The target is a bacterial DUF2470 domain-containing protein.

Target sequence, possibly a single domain of the protein: MAAYERLTAMNGEEAVRLAASYLKERIPLEVVAEDDHSVTLSGGDGTVTISAHSHGMETAVSVTTDQLRTSRIDIEAQHYLNQLPYQPGDKQRR

Starting nanobody, numbered sequentially along the chain: EVQLVESGGGVVQPGGSLRLSCAASGSIGDILSMAWYRQAPGKQRELVALIPTGDITWSADSVKGRFTISRVNAKDTVYLQMNSLRPEDTALYYCYMLTIRGGPRLSYWGQGTLVTVSS

Here is the predicted structure of the unmutated complex.
């Protein structure tokens, strides 16, 4: 339903692992699917998938949820994405 | 405006340890994350450690188990503890801060502190 993406200097496999740890610390969620490039977490507040792929010299981290943008899952997913560091040379990111 | 000042670099033998510090000052706003990057001669600047808000930290695979990023919650100060140093860790180490202050996210960089690992 909702989707978000950020470019980052962080390695994709590690960005996915960080996302899982970050979200589980804040929301009761369980891992329901996982591989090197993605993880799906699910719980009473809904379901979220975090994935990563190469985008030029950066990593694109994508998050999708089955919730509305105002949901707890969506808010925390956006907080996670907003903390990802930029590649050198970038000054501002949305 | 934010100013970042690194310290703690120096010359050390292989297997040795150093602790880098980065103090932030100025109109910081809301800190989203802090990090350490490094740039070795002839290479691109690379991310080595990240501390977002909360207790979770990250280190690059090349330094995992050897480098630890930490933050003092009452200060805008971040540290990089570097253990079991290797010659390939020789680089200029940069402090990085990602902030937000009622607009787009902003990146700030320190001037760098040099770490040299040699026999």
């Amino acid at each position: 339903m909702a989707a978000y993406e950020r470019l980052t200097a962080m390695n994709g496999e590690e960005a996915v692992r960080l996302a899982a740890s970050y979200l589980k610390e804040r929301i009761p969620l369980e891992v329901v699917a996982e591989d090197d490039h993605s993880v799906t977490l699910s719980g009473g507040d809904g379901t979220v998938t975090i994935s990563a792929h190469s985008h030029g010299m950066e990593t694109a981290v994508s998050v999708t949820t089955d919730q509305l943008r105002t949901s707890r899952i969506d808010i925390e997913a956006q907080h996670y994405l907003n903390q990802l560091p930029y590649q050198p040379g970038d000054k501002q990111r949305r | 405006e934010v100013q970042l000042v690194e310290s703690g670099g120096g010359v050390v033998q292989p297997g040795g340890s150093l602790r880098l510090s980065c103090a932030a000052s100025g109109s910081i706003g809301d800190i989203l994350s802090m990090a350490w990057y490094r740039q070795a001669p002839g290479k691109q600047r690379e991310l080595v450690a990240l501390i977002p808000t909360g207790d979770i930290t990250w280190s690059a695979d090349s330094v995992k188990g050897r480098f630890t990023i930490s933050r003092v919650n009452a200060k805008d100060t971040v540290y990089l503890q570097m253990n079991s140093l290797r010659p390939e860790d020789t680089a200029l180490y940069y402090c990085y801060m990602l902030t937000i202050r009622g607009g787009p996210r902003l990146s700030y960089w320190g001037q760098g502190t040099l770490v040299t690992v040699s026999s």

Every structure and every statement about binding here comes from computation rather than experiment.

Were the binder to take on T53E/L98I/R105L/S107Q, the predicted result would be an improvement in binding. In CDR3, Leu105 gives up most of the arginine's hydrogen bonds but still rests against the target's Asn82, and it removes a positive charge near the target's Arg6. Ile98 and Gln107 both stay against the target's Tyr86, while Glu53 in CDR2 keeps a backbone hydrogen bond to the target's Gln83. Relief of charge repulsion may contribute, though no mutation can be credited alone. This variant becomes the reference.

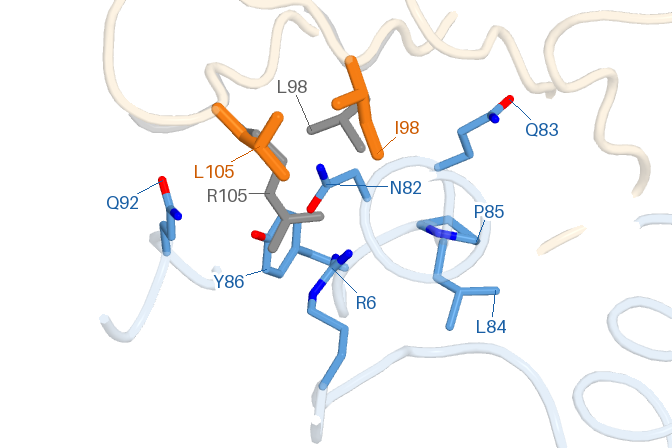
R105L and L98I near the target's Arg6, Asn82 and Tyr86, with old side chains gray, new ones orange and target residues blue. In every panel, a dashed line is a polar contact in that particular model; the text goes by what most predictions agree on, which may be fewer bonds.

Seemingly, the L32I/L50I variant's predicted affinity is far lower than that of the reference. It cannot be placed reliably on the target. In the reference, Leu50 in CDR2 lies against the target's Met10 and Pro85, while Leu32 in CDR1 only grazes Asn82 and Gln83. Isoleucine is just as hydrophobic but branches closer to the backbone, so shape is the likelier problem. Both leucines stay.

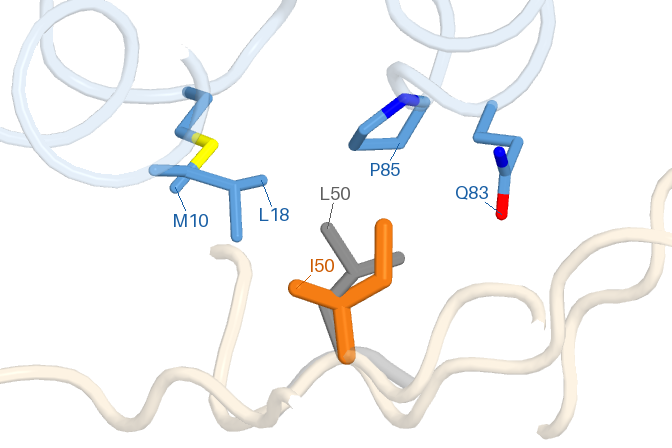
L50I beside the target's Met10, Leu18, Gln83 and Pro85.

The predicted verdict on E53Q/D55F/Y96F/Q107S is a loss. Gln53 adds hydrogen bonds to the target's Arg26 and His79, but the other mutations each remove one. Phe55 loses the aspartate's backbone bond to the target's Glu25, Phe96 lacks the hydroxyl that reached the backbone of Tyr86, and Ser107 no longer bonds to the backbone of Asp90. These losses plausibly outweigh the gains, and the reference stands.

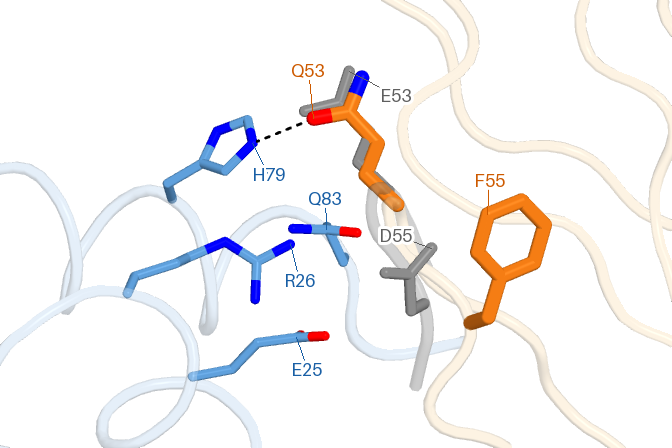
E53Q and D55F near the target's Glu25, Arg26, His79 and Gln83.

With E53I/D55G, the binder would be expected to suffer a large loss of binding. Ile53 keeps the backbone hydrogen bond to the target's Gln83 but not the packing against it, and Gly55 loses touch with the target's Glu25. Removing Asp55 ends a repulsion with that glutamate, yet also costs a hydrogen bond, and glycine may loosen CDR2. Neither mutation is kept.

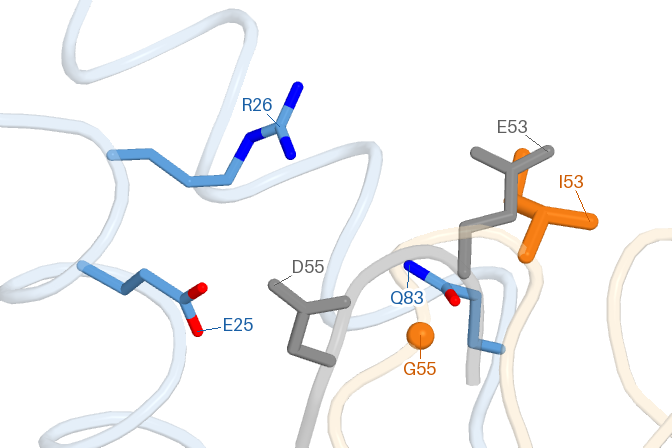
E53I and D55G with the target's Glu25, Arg26 and Gln83.

The I98V/P104E variant's computed affinity appears about the same as the reference's. The shorter Val98 leaves the target's Tyr86 and only brushes Asn82, while Glu104 gives up the proline's faint contact with the target's Gln92. Either these CDR3 contacts matter little or the two effects cancel. The reference is unchanged.

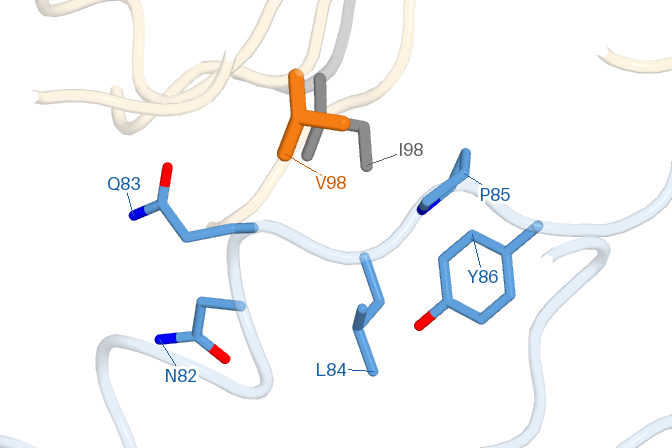
I98V beside the target's stretch from Asn82 to Tyr86.

For L32T/W58H, the prediction is a large loss. Thr32 skims the target's Asn82 and Gln83 as the leucine did, and His58 in CDR2 still meets the target's Met10 and Glu14. Elsewhere, the binder's Glu53 and Ile98 lose their packing against Gln83 and Tyr86, respectively, while its Ile100 reaches Asn82. Histidine offers less nonpolar surface than tryptophan, which may weaken the fit even with the same neighbors. The variant is dropped.

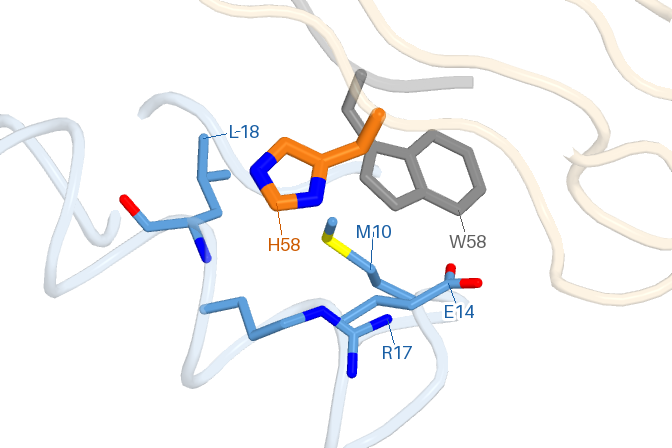
W58H near the target's Met10, Glu14, Arg17 and Leu18.

Were the binder to adopt I56P/L105I, modelled binding would fall sharply. Pro56 shifts from the target's Ser21 and Glu25 to Leu18, Ser21 and Tyr22 on the same helix, and the binder's Glu53 stops packing against Gln83. Ile105 retains the target's Asn82 but loses a backbone hydrogen bond to Gln92. Proline restricts the backbone and could distort CDR2 despite its new contacts. The reference holds.

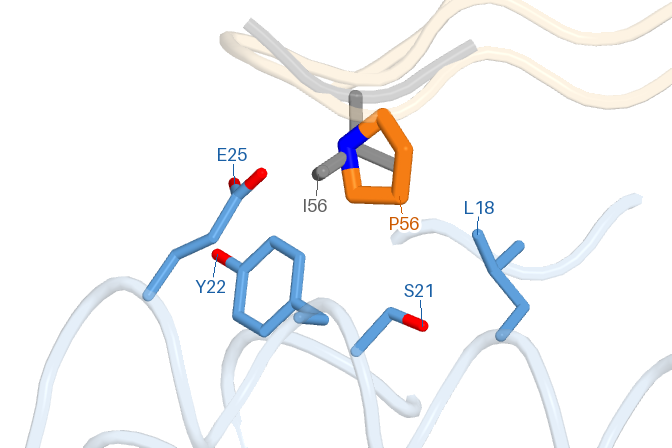
I56P against the target's Leu18, Ser21, Tyr22 and Glu25.

Seemingly, S33H/I98L has far lower predicted affinity than the reference, and no dependable binding mode emerges. Ser33 in CDR1 normally nestles against the target's Gln83 and hydrogen bonds to its backbone, where a histidine ring may not fit. Leu98 restores a residue that the starting design accommodated, so suspicion falls mainly on His33. Neither is carried forward.

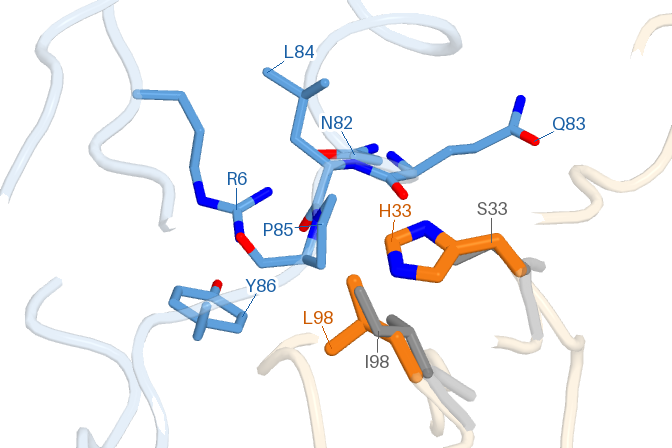
I98L and S33H laid onto the reference's pose, near the target's Asn82, Gln83 and Tyr86.

The computed verdict on T99E/P104E is a gain. Neither CDR3 glutamate holds a lasting contact with the target, and of the old residues only Pro104 lightly touched it, at Gln92. The contacts therefore do not explain the result. Added negative charge might suit the target's basic C-terminal tail, but that is conjecture. P104E was neutral alongside I98V, which hints at a role for Glu99 without isolating it. This variant is the new reference.

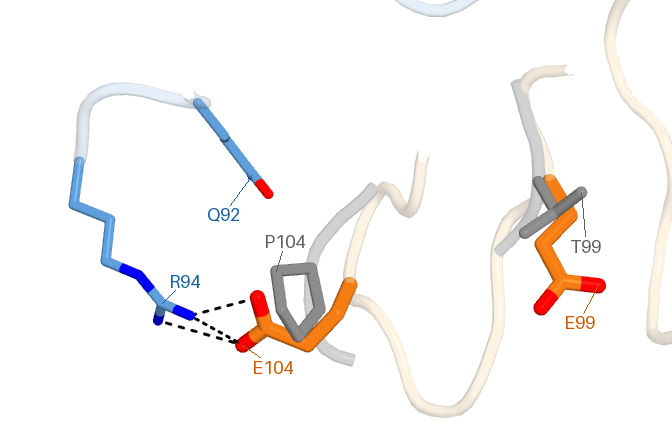
P104E and T99E with the target's Gln92 and Arg94.

Taking on G54H/W58N/E104H/L105D would bring a large predicted loss of binding. The model finds no convincing placement for this binder. Asn58 removes the large ring that covers the target's Met10 and hydrogen bonds to Glu14, and Asp105 puts a charge where leucine lay against the target's Asn82. His54 adds bulk near the target's Arg26, while His104 alters a position without contacts. Several causes are plausible, and all four mutations are discarded.

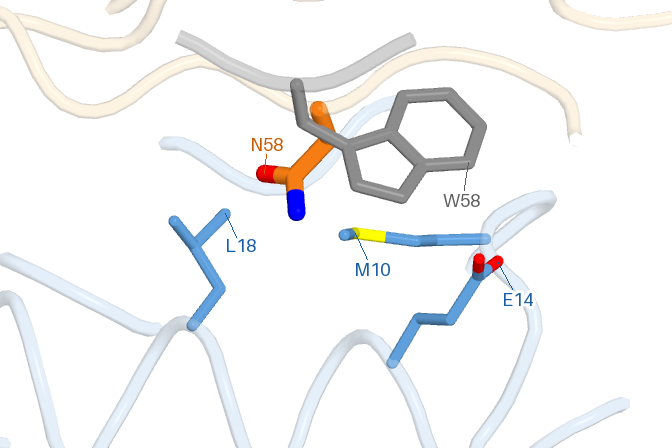
W58N laid onto the reference's pose, beside the target's Met10, Glu14 and Leu18.

The S33T/Y96M/E104D/L105T variant's expected affinity is lower than the reference's. Thr33 preserves the serine's contacts with the target's Gln83 and adds a hydrogen bond, Thr105 still meets Asn82, and Asp104 stays clear of the target. Met96 touches the target's Pro85 but cannot make the tyrosine's hydrogen bond to the backbone of Tyr86. The framework's Tyr37 and Leu47 also lose the target's Pro85 and Met10, respectively. Loosening around Pro85 is a reasonable explanation, and the reference remains.

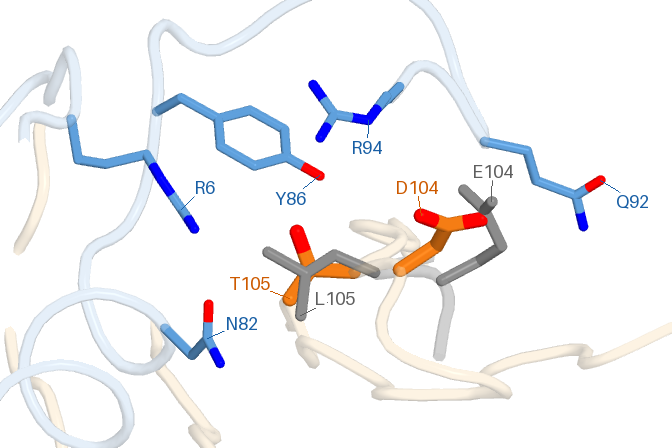
L105T and E104D near the target's Arg6, Asn82, Tyr86 and Gln92.

S33Y/E53L draws a predicted verdict of heavy loss. No trustworthy pose is found. In the current reference, both positions grip the target's Gln83, and Glu53 also hydrogen bonds to the target's His79 and Arg26. Leucine has no polar side chain to offer, and tyrosine probably crowds the space that serine fills. Ser33 and Glu53 are retained.

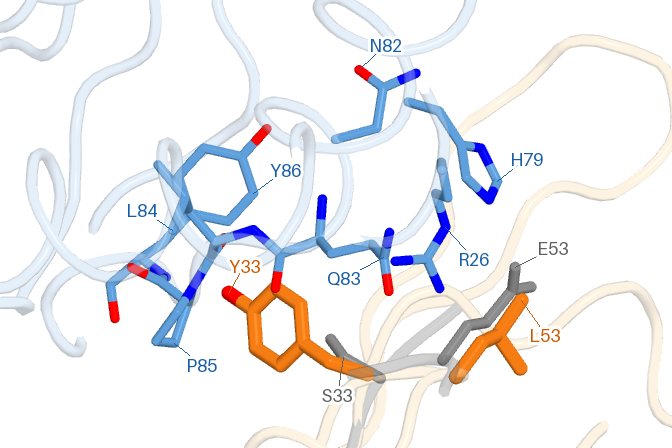
E53L and S33Y laid onto the reference's pose, near the target's Arg26, His79 and Gln83.

Were I98F/L105V introduced, the modelled result would be a steep drop in binding. Phe98 presses against the target's Asn82, Gln83 and Tyr86, a stretch that the isoleucine only skims in this reference, while Val105 moves from the target's Asn82 to Tyr86. More contact need not mean a better fit: the ring may crowd this loop, or valine may replace leucine poorly. The variant is set aside.

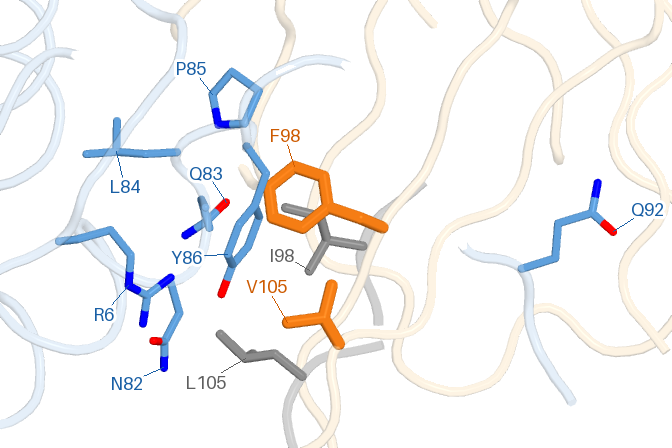
I98F and L105V beside the target's Asn82, Gln83 and Tyr86.

The predicted affinity of L32I/G54P/I98D/E104P seems far below the reference's. Its position on the target is unresolved. Asp98 brings a charge close to the target's uncharged Asn82 to Pro85 stretch, Pro54 stiffens CDR2 where glycine was flexible, and Ile32 reshapes a contact with the target's Asn82. Pro104 merely restores the starting residue, making it the least likely cause. The reference is kept.

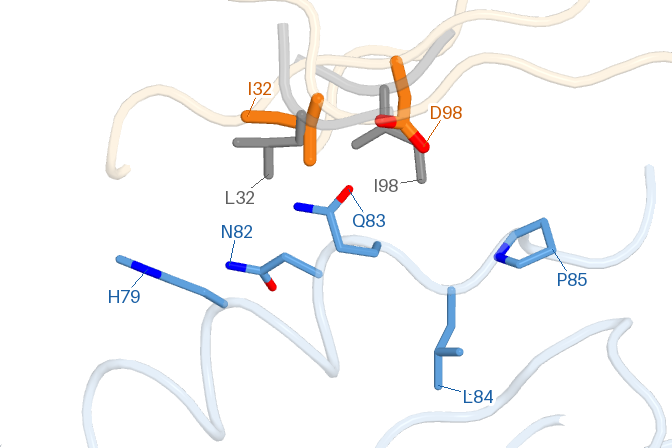
I98D and L32I near the target's His79, Asn82, Gln83 and Pro85.

For L32I/S33R/E53I/Y96F, the computed verdict is a large loss. The binder settles into a different pose. Positions 32, 33 and 53 leave the target's Asn82 and Gln83 region and gather around its Glu14, with which Arg33 forms a salt bridge, while Phe96 loses contact altogether. The long arginine may be incompatible with the original site, and the new contacts apparently do not compensate. None of these mutations is kept.

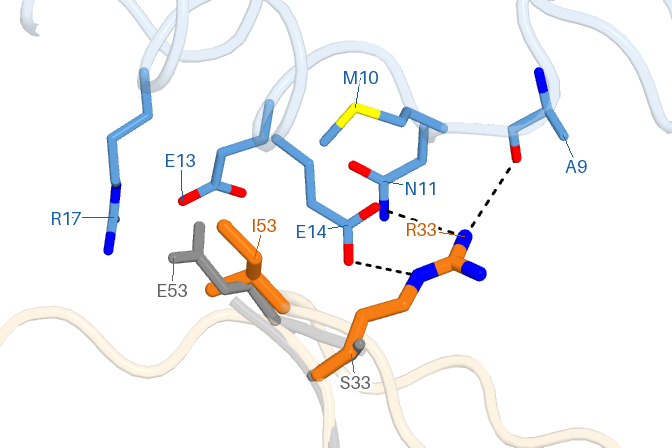
E53I and S33R near the target's Ala9, Asn11, Glu14 and Arg17, with the old binder laid onto the new pose.

If the binder carried S33M/G54R, predicted binding would be much weaker. Again the complex has no reliable arrangement. Methionine cannot reproduce the serine's side-chain hydrogen bond to the backbone of the target's Gln83, and arginine at position 54 would bring bulk and like charge toward the target's Arg26. Either could be responsible, and the reference stays.

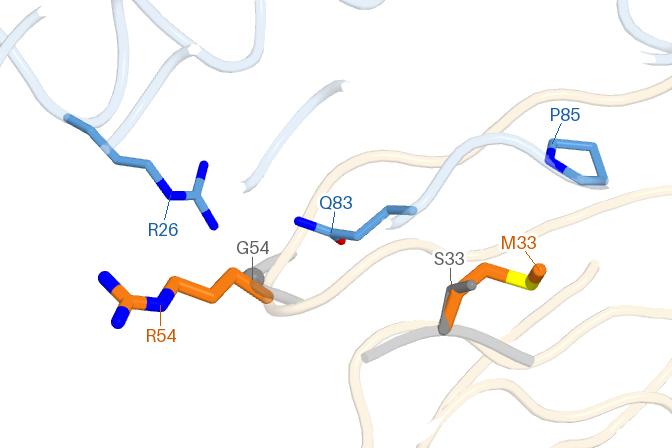
S33M and G54R with the target's Arg26, Gln83 and Pro85.

Seemingly, the P52L/G103D variant's predicted affinity is higher than the reference's. Pro52 in CDR2 touched only the target's Gln83, whereas Leu52 also reaches Leu18, Tyr22 and Tyr80, a hydrophobic patch well suited to an aliphatic side chain. The binder's Leu32 gains the target's His79 and Gln83, its Ile56 gains Tyr22, and its Asp55 no longer sits close to Glu25. Asp103 has no persistent contact, so filling the patch is the likelier cause, although the mutations are not tested separately. This variant becomes the reference.

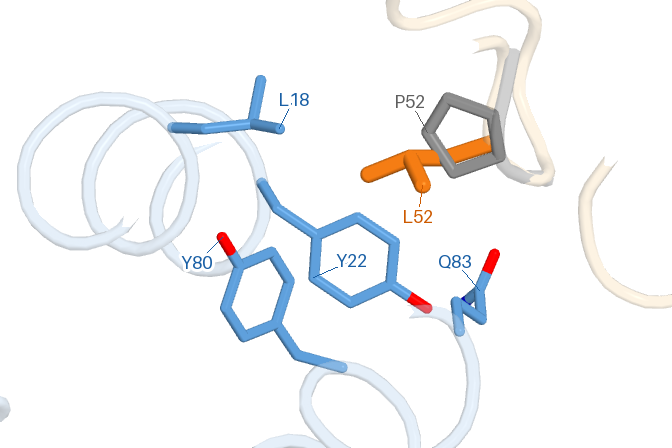
P52L among the target's Leu18, Tyr22, Tyr80 and Gln83.

The predicted verdict on I98H/Y108W is a loss. His98 trades packing against the target's Gln83 for contact with Tyr86 and a hydrogen bond to the backbone of Asn82, while position 108 stays off the target with either side chain. The binder's Glu53 gains a salt bridge to the target's Arg26, but its Tyr96 loses the bond to Tyr86, its Leu32 leaves His79, and its Leu105 shifts from Asn82 to Tyr86. The polar ring may unsettle its neighbors, and the variant is not adopted.

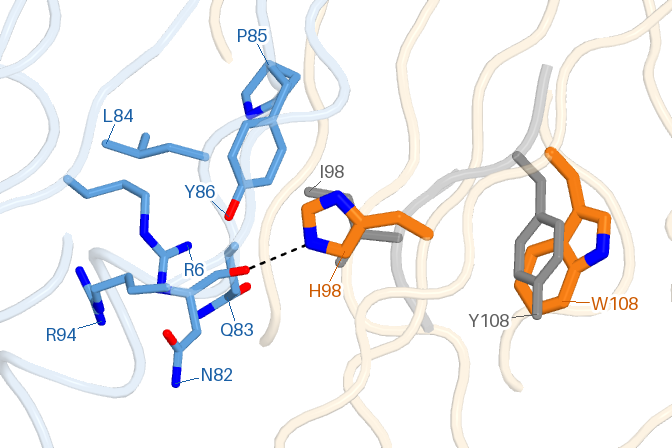
I98H and Y108W near the target's Asn82, Gln83, Tyr86 and Arg94.

The best design overall combines P52L/T53E/L98I/T99E/G103D/P104E/R105L/S107Q. It is predicted to bind far better than the start, with a confidently modelled interface.

Final sequence: EVQLVESGGGVVQPGGSLRLSCAASGSIGDILSMAWYRQAPGKQRELVALILEGDITWSADSVKGRFTISRVNAKDTVYLQMNSLRPEDTALYYCYMIEIRGDELLQYWGQGTLVTVSS

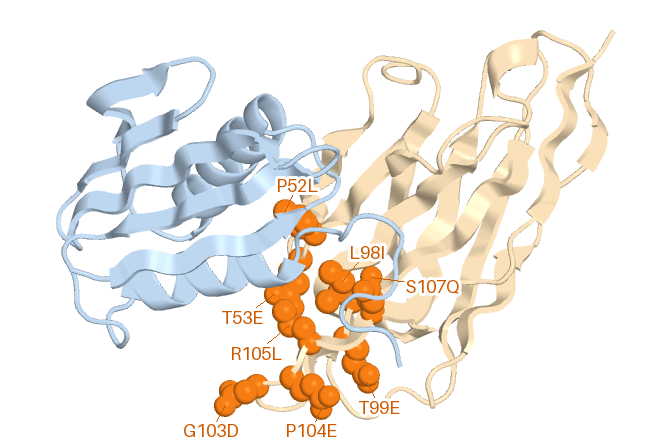
The whole final complex, with the target pale blue, the binder pale orange and side chains that differ from the start as orange spheres.

The predictions favor a binder that encloses the target's Gln83 and follows the adjoining loop. Around Gln83, that means a small hydrogen-bonding residue at binder position 33, leucine at 32, a modest aliphatic side chain at 98, and glutamate at 53 reaching the target's His79. Leucine at 52 suits the target's Leu18, Tyr22 and Tyr80, with Ile56 alongside, and Trp58 covers the target's Met10 and Glu14. The binder's Tyr37 and Tyr96 hydrogen bond to the backbone of the target's Tyr86, while its Leu47, Leu50 and Trp109 supply nonpolar surface for the target's Pro85 and Pro88. Leucine at 105 appears preferable to arginine near the target's Arg6, and acidic residues at 99, 103 and 104 accompany predicted gains without direct contacts.

The predictions disfavor bulk at binder position 33, replacing Gly54 or Asp55, proline at 56, a smaller residue at 58, loss of the Tyr96 hydroxyl, and rings or charge at 98. Every variant changes several residues at once, so these preferences remain inferences, firmest where a pattern recurs, as at position 33.